Side-chain swaps in a nanobody against ribosomal protein bS20

The target was the small ribosomal subunit protein bS20 from the FCB group of bacteria.

Target sequence: MPKLSSSKKRLRQAGKAAERNKPVRTRFRSTLKQVRSAGSKEEALGLLSEANAVIDRTARKGVIHVRTAARYKSRLAKHVAAMS

Starting nanobody, numbered sequentially along the chain: QVQLVESGGGVVQTGDSLMLSCTVSGHNISDSAAGWFRQTPRKQREFVAAISALGLGTIYGNSVKGRFTVSRDNAKNMVYLRMNSLKPEDTAVYFCAVSRPGLGISINPERYAYWGQGTQVTVSS

Predicted starting complex, target first:
Amino acid sequence: MPKLSSSKKRLRQAGKAAERNKPVRTRFRSTLKQVRSAGSKEEALGLLSEANAVIDRTARKGVIHVRTAARYKSRLAKHVAAMS
Amino acid sequence: QVQLVESGGGVVQTGDSLMLSCTVSGHNISDSAAGWFRQTPRKQREFVAAISALGLGTIYGNSVKGRFTVSRDNAKNMVYLRMNSLKPEDTAVYFCAVSRPGLGISINPERYAYWGQGTQVTVSS
């Protein structure tokens, strides 16, 4: 069983990880929003390559699972294909 | 204090090429979309080109597609517009614009927070 000092260390390490991941999550969420809220299909298509790169980088940093990344890329492509 | 300074404008002949540069100071553009707009005295500001923060996405106005190329160098904090096969209709003041961080490319000038003072491009017949 972990001792009190081990529990305190784990809490501090979790706090540091959350701070490091916050900008990565923000960029990830912003990128999804950029594609989904694009004003036209042309703007959305122009963003897909960059969005895919951001999604993949987010997975490489361990912020999301690789299967989650694949799902988001597929959903974004379908979203843009369905735009008028 | 954020400043954008366009350079590379001038007087050229129909069919010539020209390269515009936009130097940005006081703001790191690596998380920002960038765009080029142009204006003649008779018309509202016309969208020319935009490029996403990582440079992987671009869009162009219909009148310049296939002739103009927007690019960026985030390490130098610069944005570029290469203009080929110039026509008299391309005569305008060209403005560089940059978004706040985290925004995507847009044809709408209201989506860009920072603007340069412009550089004149004049294309003679």
């Amino acid at each position: 069983m972990p001792k009190l000092s081990s529990s305190k260390k784990r809490l501090r390490q979790a706090g540091k990880a959350a701070e490091r991941n916050k900008p990565v999550r923000t960029r990830f969420r912003s990128t999804l929003k950029q594609v989904r809220s694009a004003g036209s299909k042309e703007e959305a298509l122009g963003l897909l390559s960059e969005a895919n790169a951001v999604i993949d980088r987010t997975a490489r940093k361990g912020v999301i699972h690789v299967r989650t990344a694949a799902r988001y890329k597929s959903r974004l492509a379908k979203h843009v294909a369905a735009m008028s | 204090q954020v400043q954008l300074v366009e350079s590379g404008g001038g007087v050229v002949q129909t069919g010539d090429s020209l390269m515009l540069s936009c130097t940005v100071s006081g703001h790191n553009i690596s998380d920002s979309a960038a765009g080029w707009f142009r204006q003649t005295p008779r018309k509202q500001r016309e969208f020319v080109a935009a490029i996403s923060a990582l440079g992987l996405g671009t869009i162009y106005g219909n009148s310049v597609k296939g002739r103009f190329t927007v690019s960026r160098d985030n390490a130098k904090n610069m944005v570029y517009l290469r203009m080929n096969s110039l026509k008299p209709e391309d005569t305008a003041v060209y403005f560089c614009a940059v978004s706040r961080p985290g925004l995507g490319i847009s044809i709408n000038p209201e989506r860009y927070a920072y603007w340069g003072q412009g550089t004149q491009v004049t294309v003679s017949s």

All structures and binding effects described here were computed, and none was measured.

The first variant made the binder swaps S52H and G57D in CDR2 and L103T in CDR3. S52 had hydrogen-bonded to target E50, G57 had grazed target G46 and E50, and L103 had grazed target Q34. The variant was predicted to rank far below the starting design, and no reliable bound structure emerged. A bulky histidine or an added negative charge beside E50 could have been responsible.

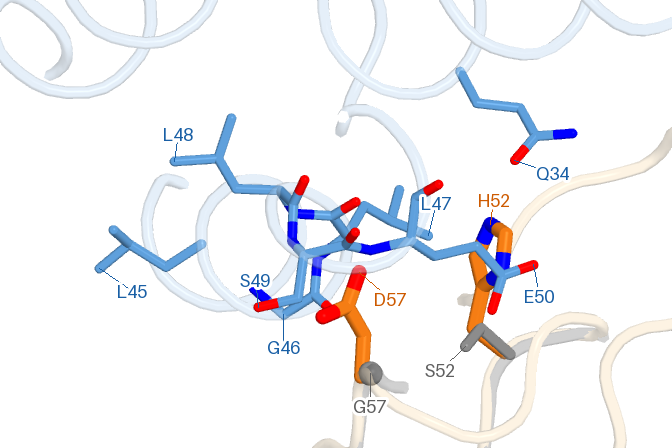
S52H and G57D overlaid on the starting pose near target G46, L47 and E50, with old side chains gray, new ones orange and target residues blue. Here and below, any dashes link polar atoms that lie close in one sampled model; the text follows the consensus of the predictions, so the two can differ.

Next came I59L in CDR2 and I105E in CDR3. Binder I59 had rested against target E42 and E43, and I105 against target G46 and L47. With these swaps, the binder was expected to hold the target much less firmly. Its placement became uncertain, plausibly because a carboxylate was a poor partner for a nonpolar patch flanked by glutamates.

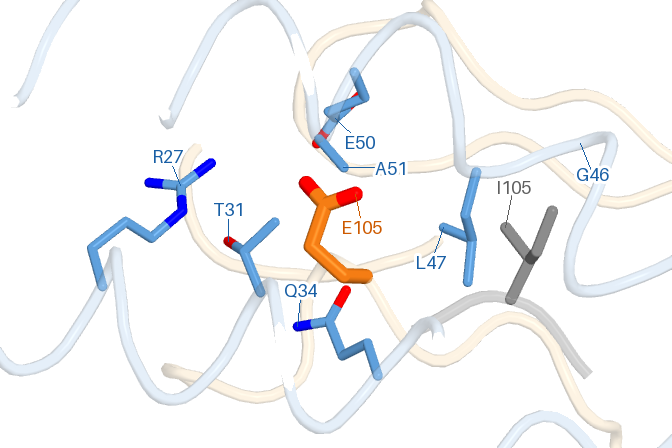
I105E overlaid on the starting pose near target G46, L47 and E50.

S52N and G55K changed two binder residues that hydrogen-bonded to target E50, G55 through its backbone. Checked in silico, the pair looked like a major downgrade and yielded no dependable complex. Lysine might seem suited to an acidic site, but the loop may have needed small residues to wrap around E50.

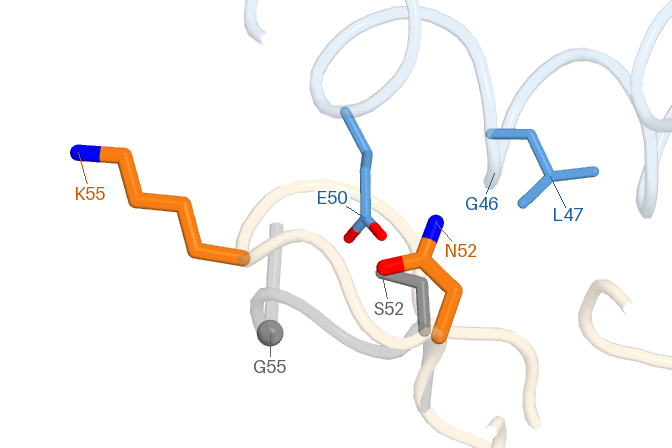
S52N and G55K overlaid on the starting pose near target G46, L47 and E50.

S52T was paired with L56G, which removed a binder side chain lying against target S49 and E50. The computed call was unfavorable. T52 kept the hydrogen bond to E50 and added contact with L47 and E50, while G56 made backbone hydrogen bonds to S49 and E50. Those gains perhaps failed to offset the lost leucine surface and a floppier loop.

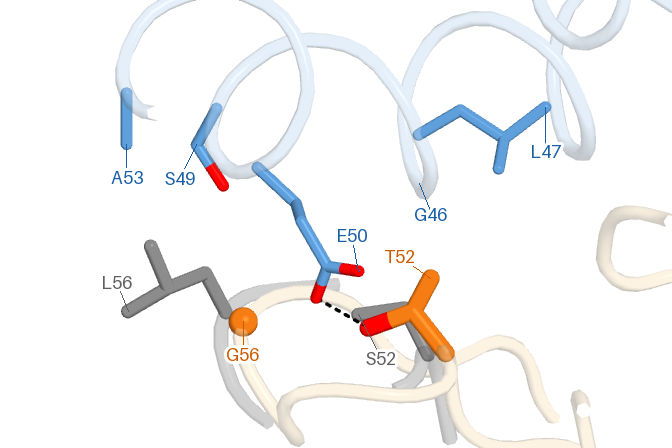
L56G and S52T beside target L47, S49 and E50.

S106G removed a CDR3 side chain that only brushed target E43. Its predicted effect was to reduce binding sharply, and the binder had no convincing placement. So light a contact did not explain this, though glycine may have loosened the loop.

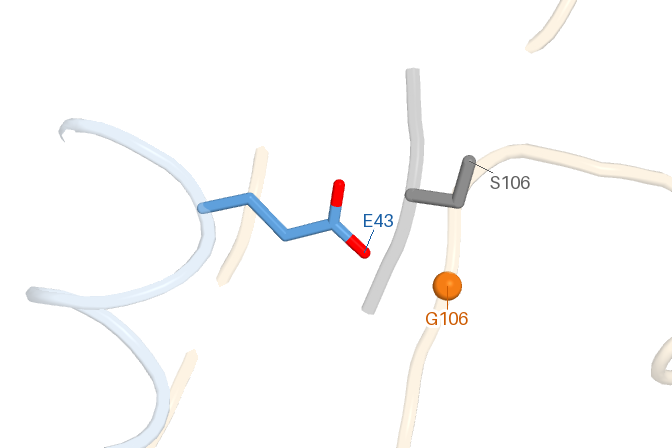
S106G beside target E43.

The next variant combined I59L, I105Y and I107F. Binder I59 had touched target E42 and E43, I105 had touched G46 and L47, and I107 had made a backbone hydrogen bond to E43. The variant likely ranked far above the start as a binder, and it became the working design. All those contacts survived, while Y105 also reached E43 and F107 lay against E42 and E43. The rings probably helped by covering the glutamates' nonpolar stems, although no swap was tested alone.

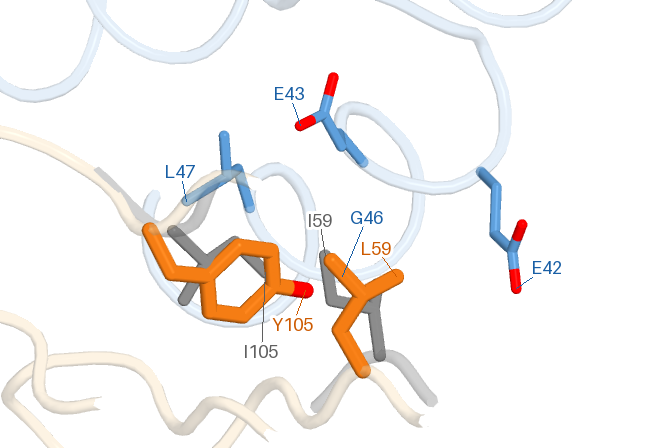
I105Y and I59L beside target E42, E43, G46 and L47.

D31R reversed the charge of a CDR1 residue that had formed a salt bridge with target R27. In the model, the binder held the target more firmly, and the swap was carried forward. R31 sat near the like-charged R27, which would normally be a penalty. However, binder S30 gained a backbone hydrogen bond to R27 and binder L54 settled against it, so a rearrangement may have outweighed the lost bridge.

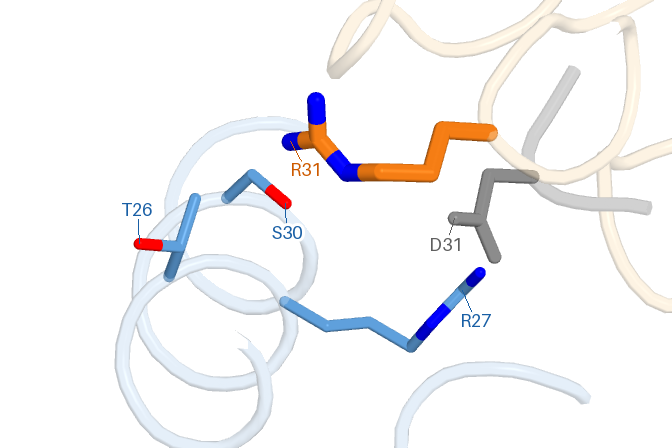
D31R beside target T26, R27 and S30.

R31E, S52N and Y105F followed. Binder R31 had been near target R27, S52 had bonded to E50, and Y105 had covered E43, G46 and L47 while hydrogen-bonding to the L47 backbone. In silico, this looked like a large step down from the working design. No trustworthy structure emerged, despite the chance of a renewed salt bridge. S52N had now appeared in two such variants, making it a suspect without isolating it.

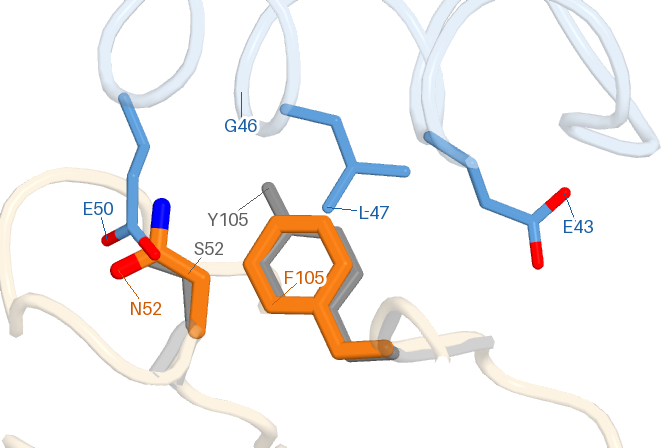
Y105F and S52N overlaid on the working design's pose near target E43, L47 and E50.

L59N put a polar amide where the binder's leucine had leaned on target E42 and E43. The predicted verdict was strongly unfavorable. N59 kept only a faint contact with E42, and binder Y105 lost its bond to the L47 backbone. Position 59 apparently needed a nonpolar side chain, even though its partners were charged.

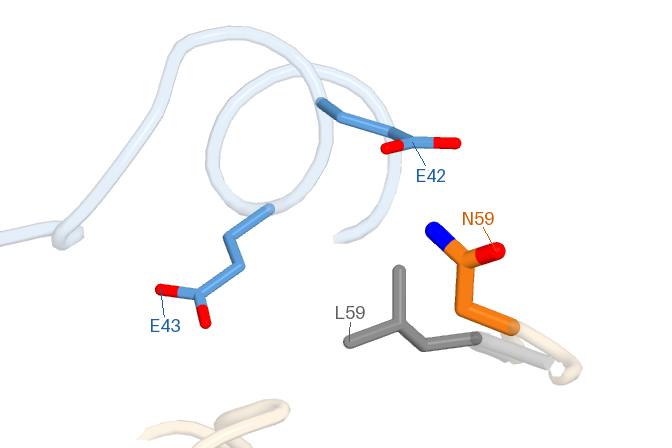
L59N beside target E42 and E43.

S30L and S106P replaced two binder serines. In the working design, S30 bonded through its backbone to target R27, and S106 hydrogen-bonded to target E43. The expected effect was a steep drop in binding, with no settled pose. Proline has neither a hydroxyl nor a backbone NH and may have distorted CDR3, though S30L could have contributed.

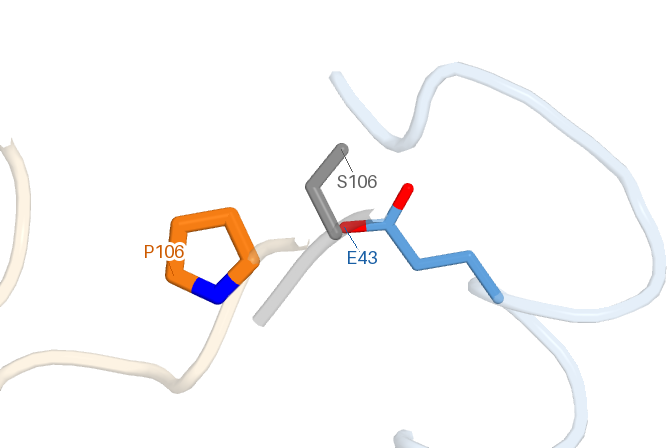
S106P beside target E43.

S52T returned, this time with L56Y. Binder S52 and L56 had each touched and hydrogen-bonded to target E50, the latter through its backbone. The variant was predicted to rank above the working design, and replaced it. Both bonds remained, T52 added contact with target L47, and Y56 extended to target A53, although Y105 lost its bond to L47. Since S52T had fared worse alongside L56G in an earlier background, the comparison suggested that a large side chain at 56 mattered.

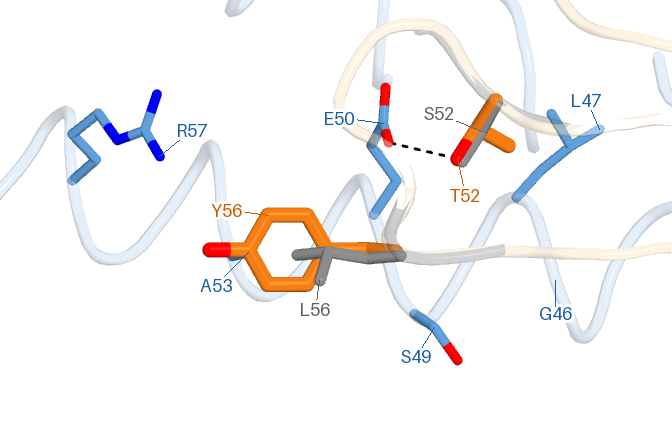
L56Y and S52T beside target L47, E50 and A53.

Three CDR3 swaps came together in L103I, Y105F and F107Y. Binder L103 had skimmed target Q34, Y105 had covered E43, G46 and L47, and F107 had lain against E42 and E43. The modelled binder held the target about as firmly, so the working design stayed. I103 and F105 reproduced the old contacts, and Y107 traded its nonpolar contact with E42 for a hydrogen bond. Either ring seemed acceptable at 105 and 107.

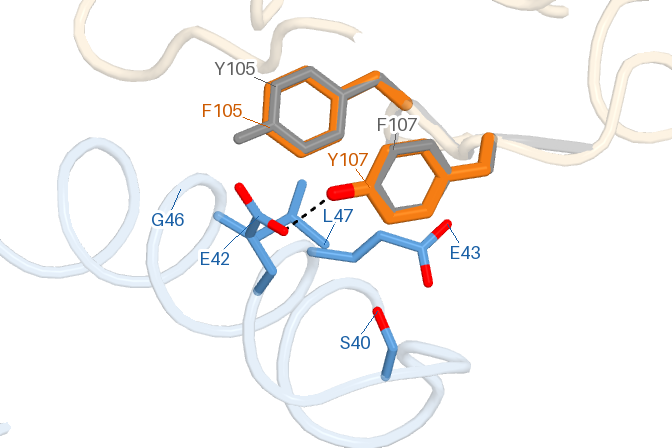
F107Y and Y105F beside target E42, E43, G46 and L47.

L59I and Y105I restored two starting binder residues, where leucine had met target E42 and E43 and tyrosine had met E43, G46 and L47. Computationally it looked like a wash, and neither swap was kept. I59 touched the same glutamates, and I105 gave up only E43. This hinted that I107F had supplied much of the earlier three-swap gain, although the background had since changed.

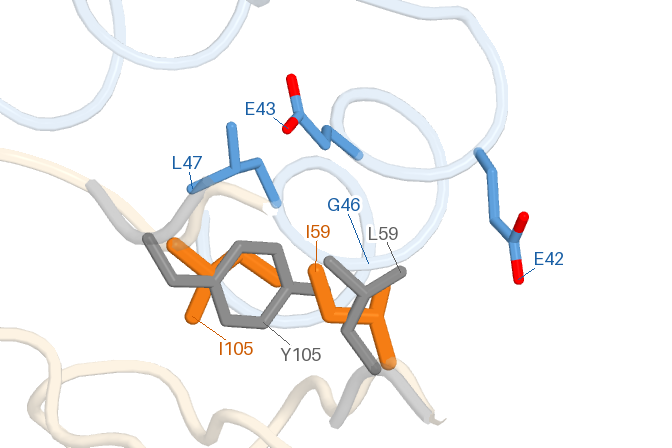
Y105I and L59I beside target E42, E43, G46 and L47.

Y56N replaced the binder ring that lay across target E50 and A53. The computed call was heavily unfavorable, and no credible complex was found. Asparagine could in principle have kept the backbone bond to E50, so the missing side-chain surface was the likelier cause, in line with the L56G variant.

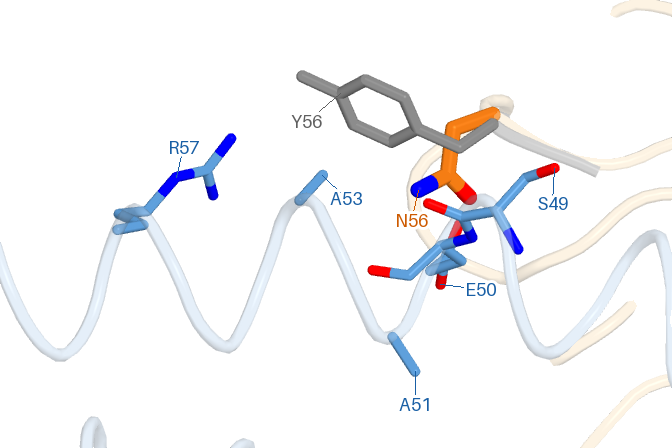
Y56N overlaid on the working design's pose near target S49, E50 and A53.

L59Y, G102L and S106N were tried together. Binder L59 had touched target E42 and E43, G102 had made a backbone hydrogen bond to Q34, and S106 had bonded to E43. The set was predicted to reduce binding greatly, leaving the pose unresolved. Each swap added bulk at an existing contact, so crowding was plausible at any of them.

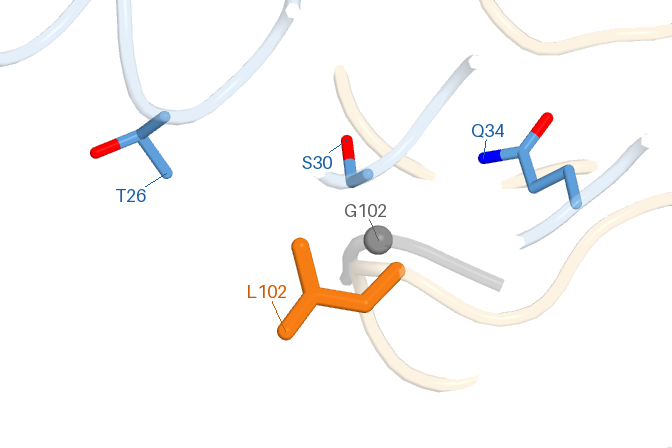
G102L overlaid on the working design's pose near target T26, S30 and Q34.

G104K added a long side chain where the binder's CDR3 had lightly touched target Q34 and L47. The variant likely ranked below the working design as a binder. K104 lay against target Q34, A38 and L47, but binder T52 lost contact with L47, and R31 again came close to target R27. The added contacts may have come at the price of shifting neighboring loops.

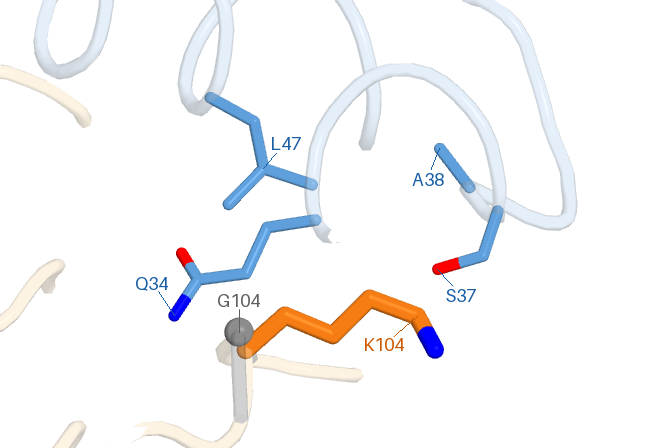
G104K beside target Q34, A38 and L47.

A53L, G57P and L103Y altered both CDR2 and CDR3. Binder A53 had made a backbone hydrogen bond to target E50, G57 had grazed G46 and E50, and L103 had grazed Q34. The binder was expected to hold the target far less firmly, and it could not be placed reliably. Leucine or proline may have disturbed the turn around E50, but the causes could not be separated.

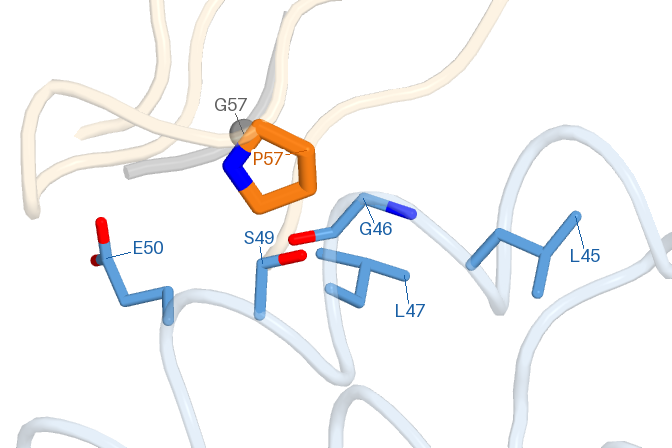
G57P overlaid on the working design's pose near target G46, S49 and E50.

The best design overall carried D31R, S52T, L56Y, I59L, I105Y and I107F. It was predicted to bind far better than the start, and its modelled interface was well supported.

Final sequence: QVQLVESGGGVVQTGDSLMLSCTVSGHNISRSAAGWFRQTPRKQREFVAAITALGYGTLYGNSVKGRFTVSRDNAKNMVYLRMNSLKPEDTAVYFCAVSRPGLGYSFNPERYAYWGQGTQVTVSS

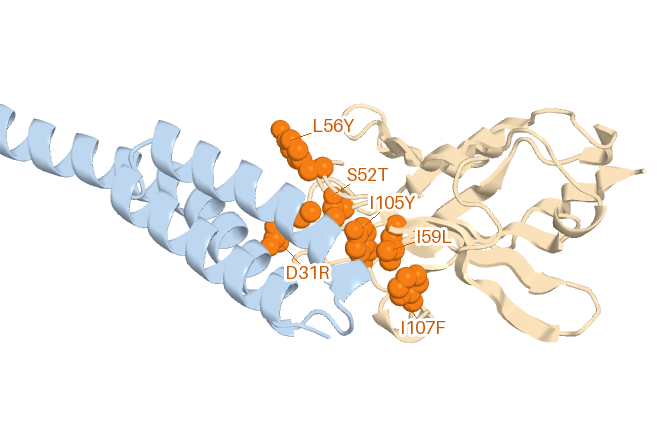
The whole final complex, with the target pale blue, the binder pale orange and side chains differing from the start shown as orange spheres.

The predictions favored a binder that surrounded target E50 with hydrogen bonds, from a small hydroxyl residue at 52 and the backbone of 53 through 56. Position 56 did best with a large side chain, with tyrosine reaching target A53. At target E42 and E43, they favored leucine or isoleucine at binder 59, serine at 106 and an aromatic ring at 107, alongside a salt bridge from framework K65 to E42. Target G46 and L47 accepted isoleucine, phenylalanine or tyrosine at binder 105. Near target R27, arginine at 31 was preferred to aspartate despite its charge.

The swaps to avoid, on these predictions, were asparagine at 56 or 59, glycine at 106 and lysine at 104. More tentatively, because they were tested only in combination, the same went for a negative charge at 105, prolines in the contact loops, glycine at 56, histidine or asparagine at 52, and added bulk at 53, 55, 57 or 102.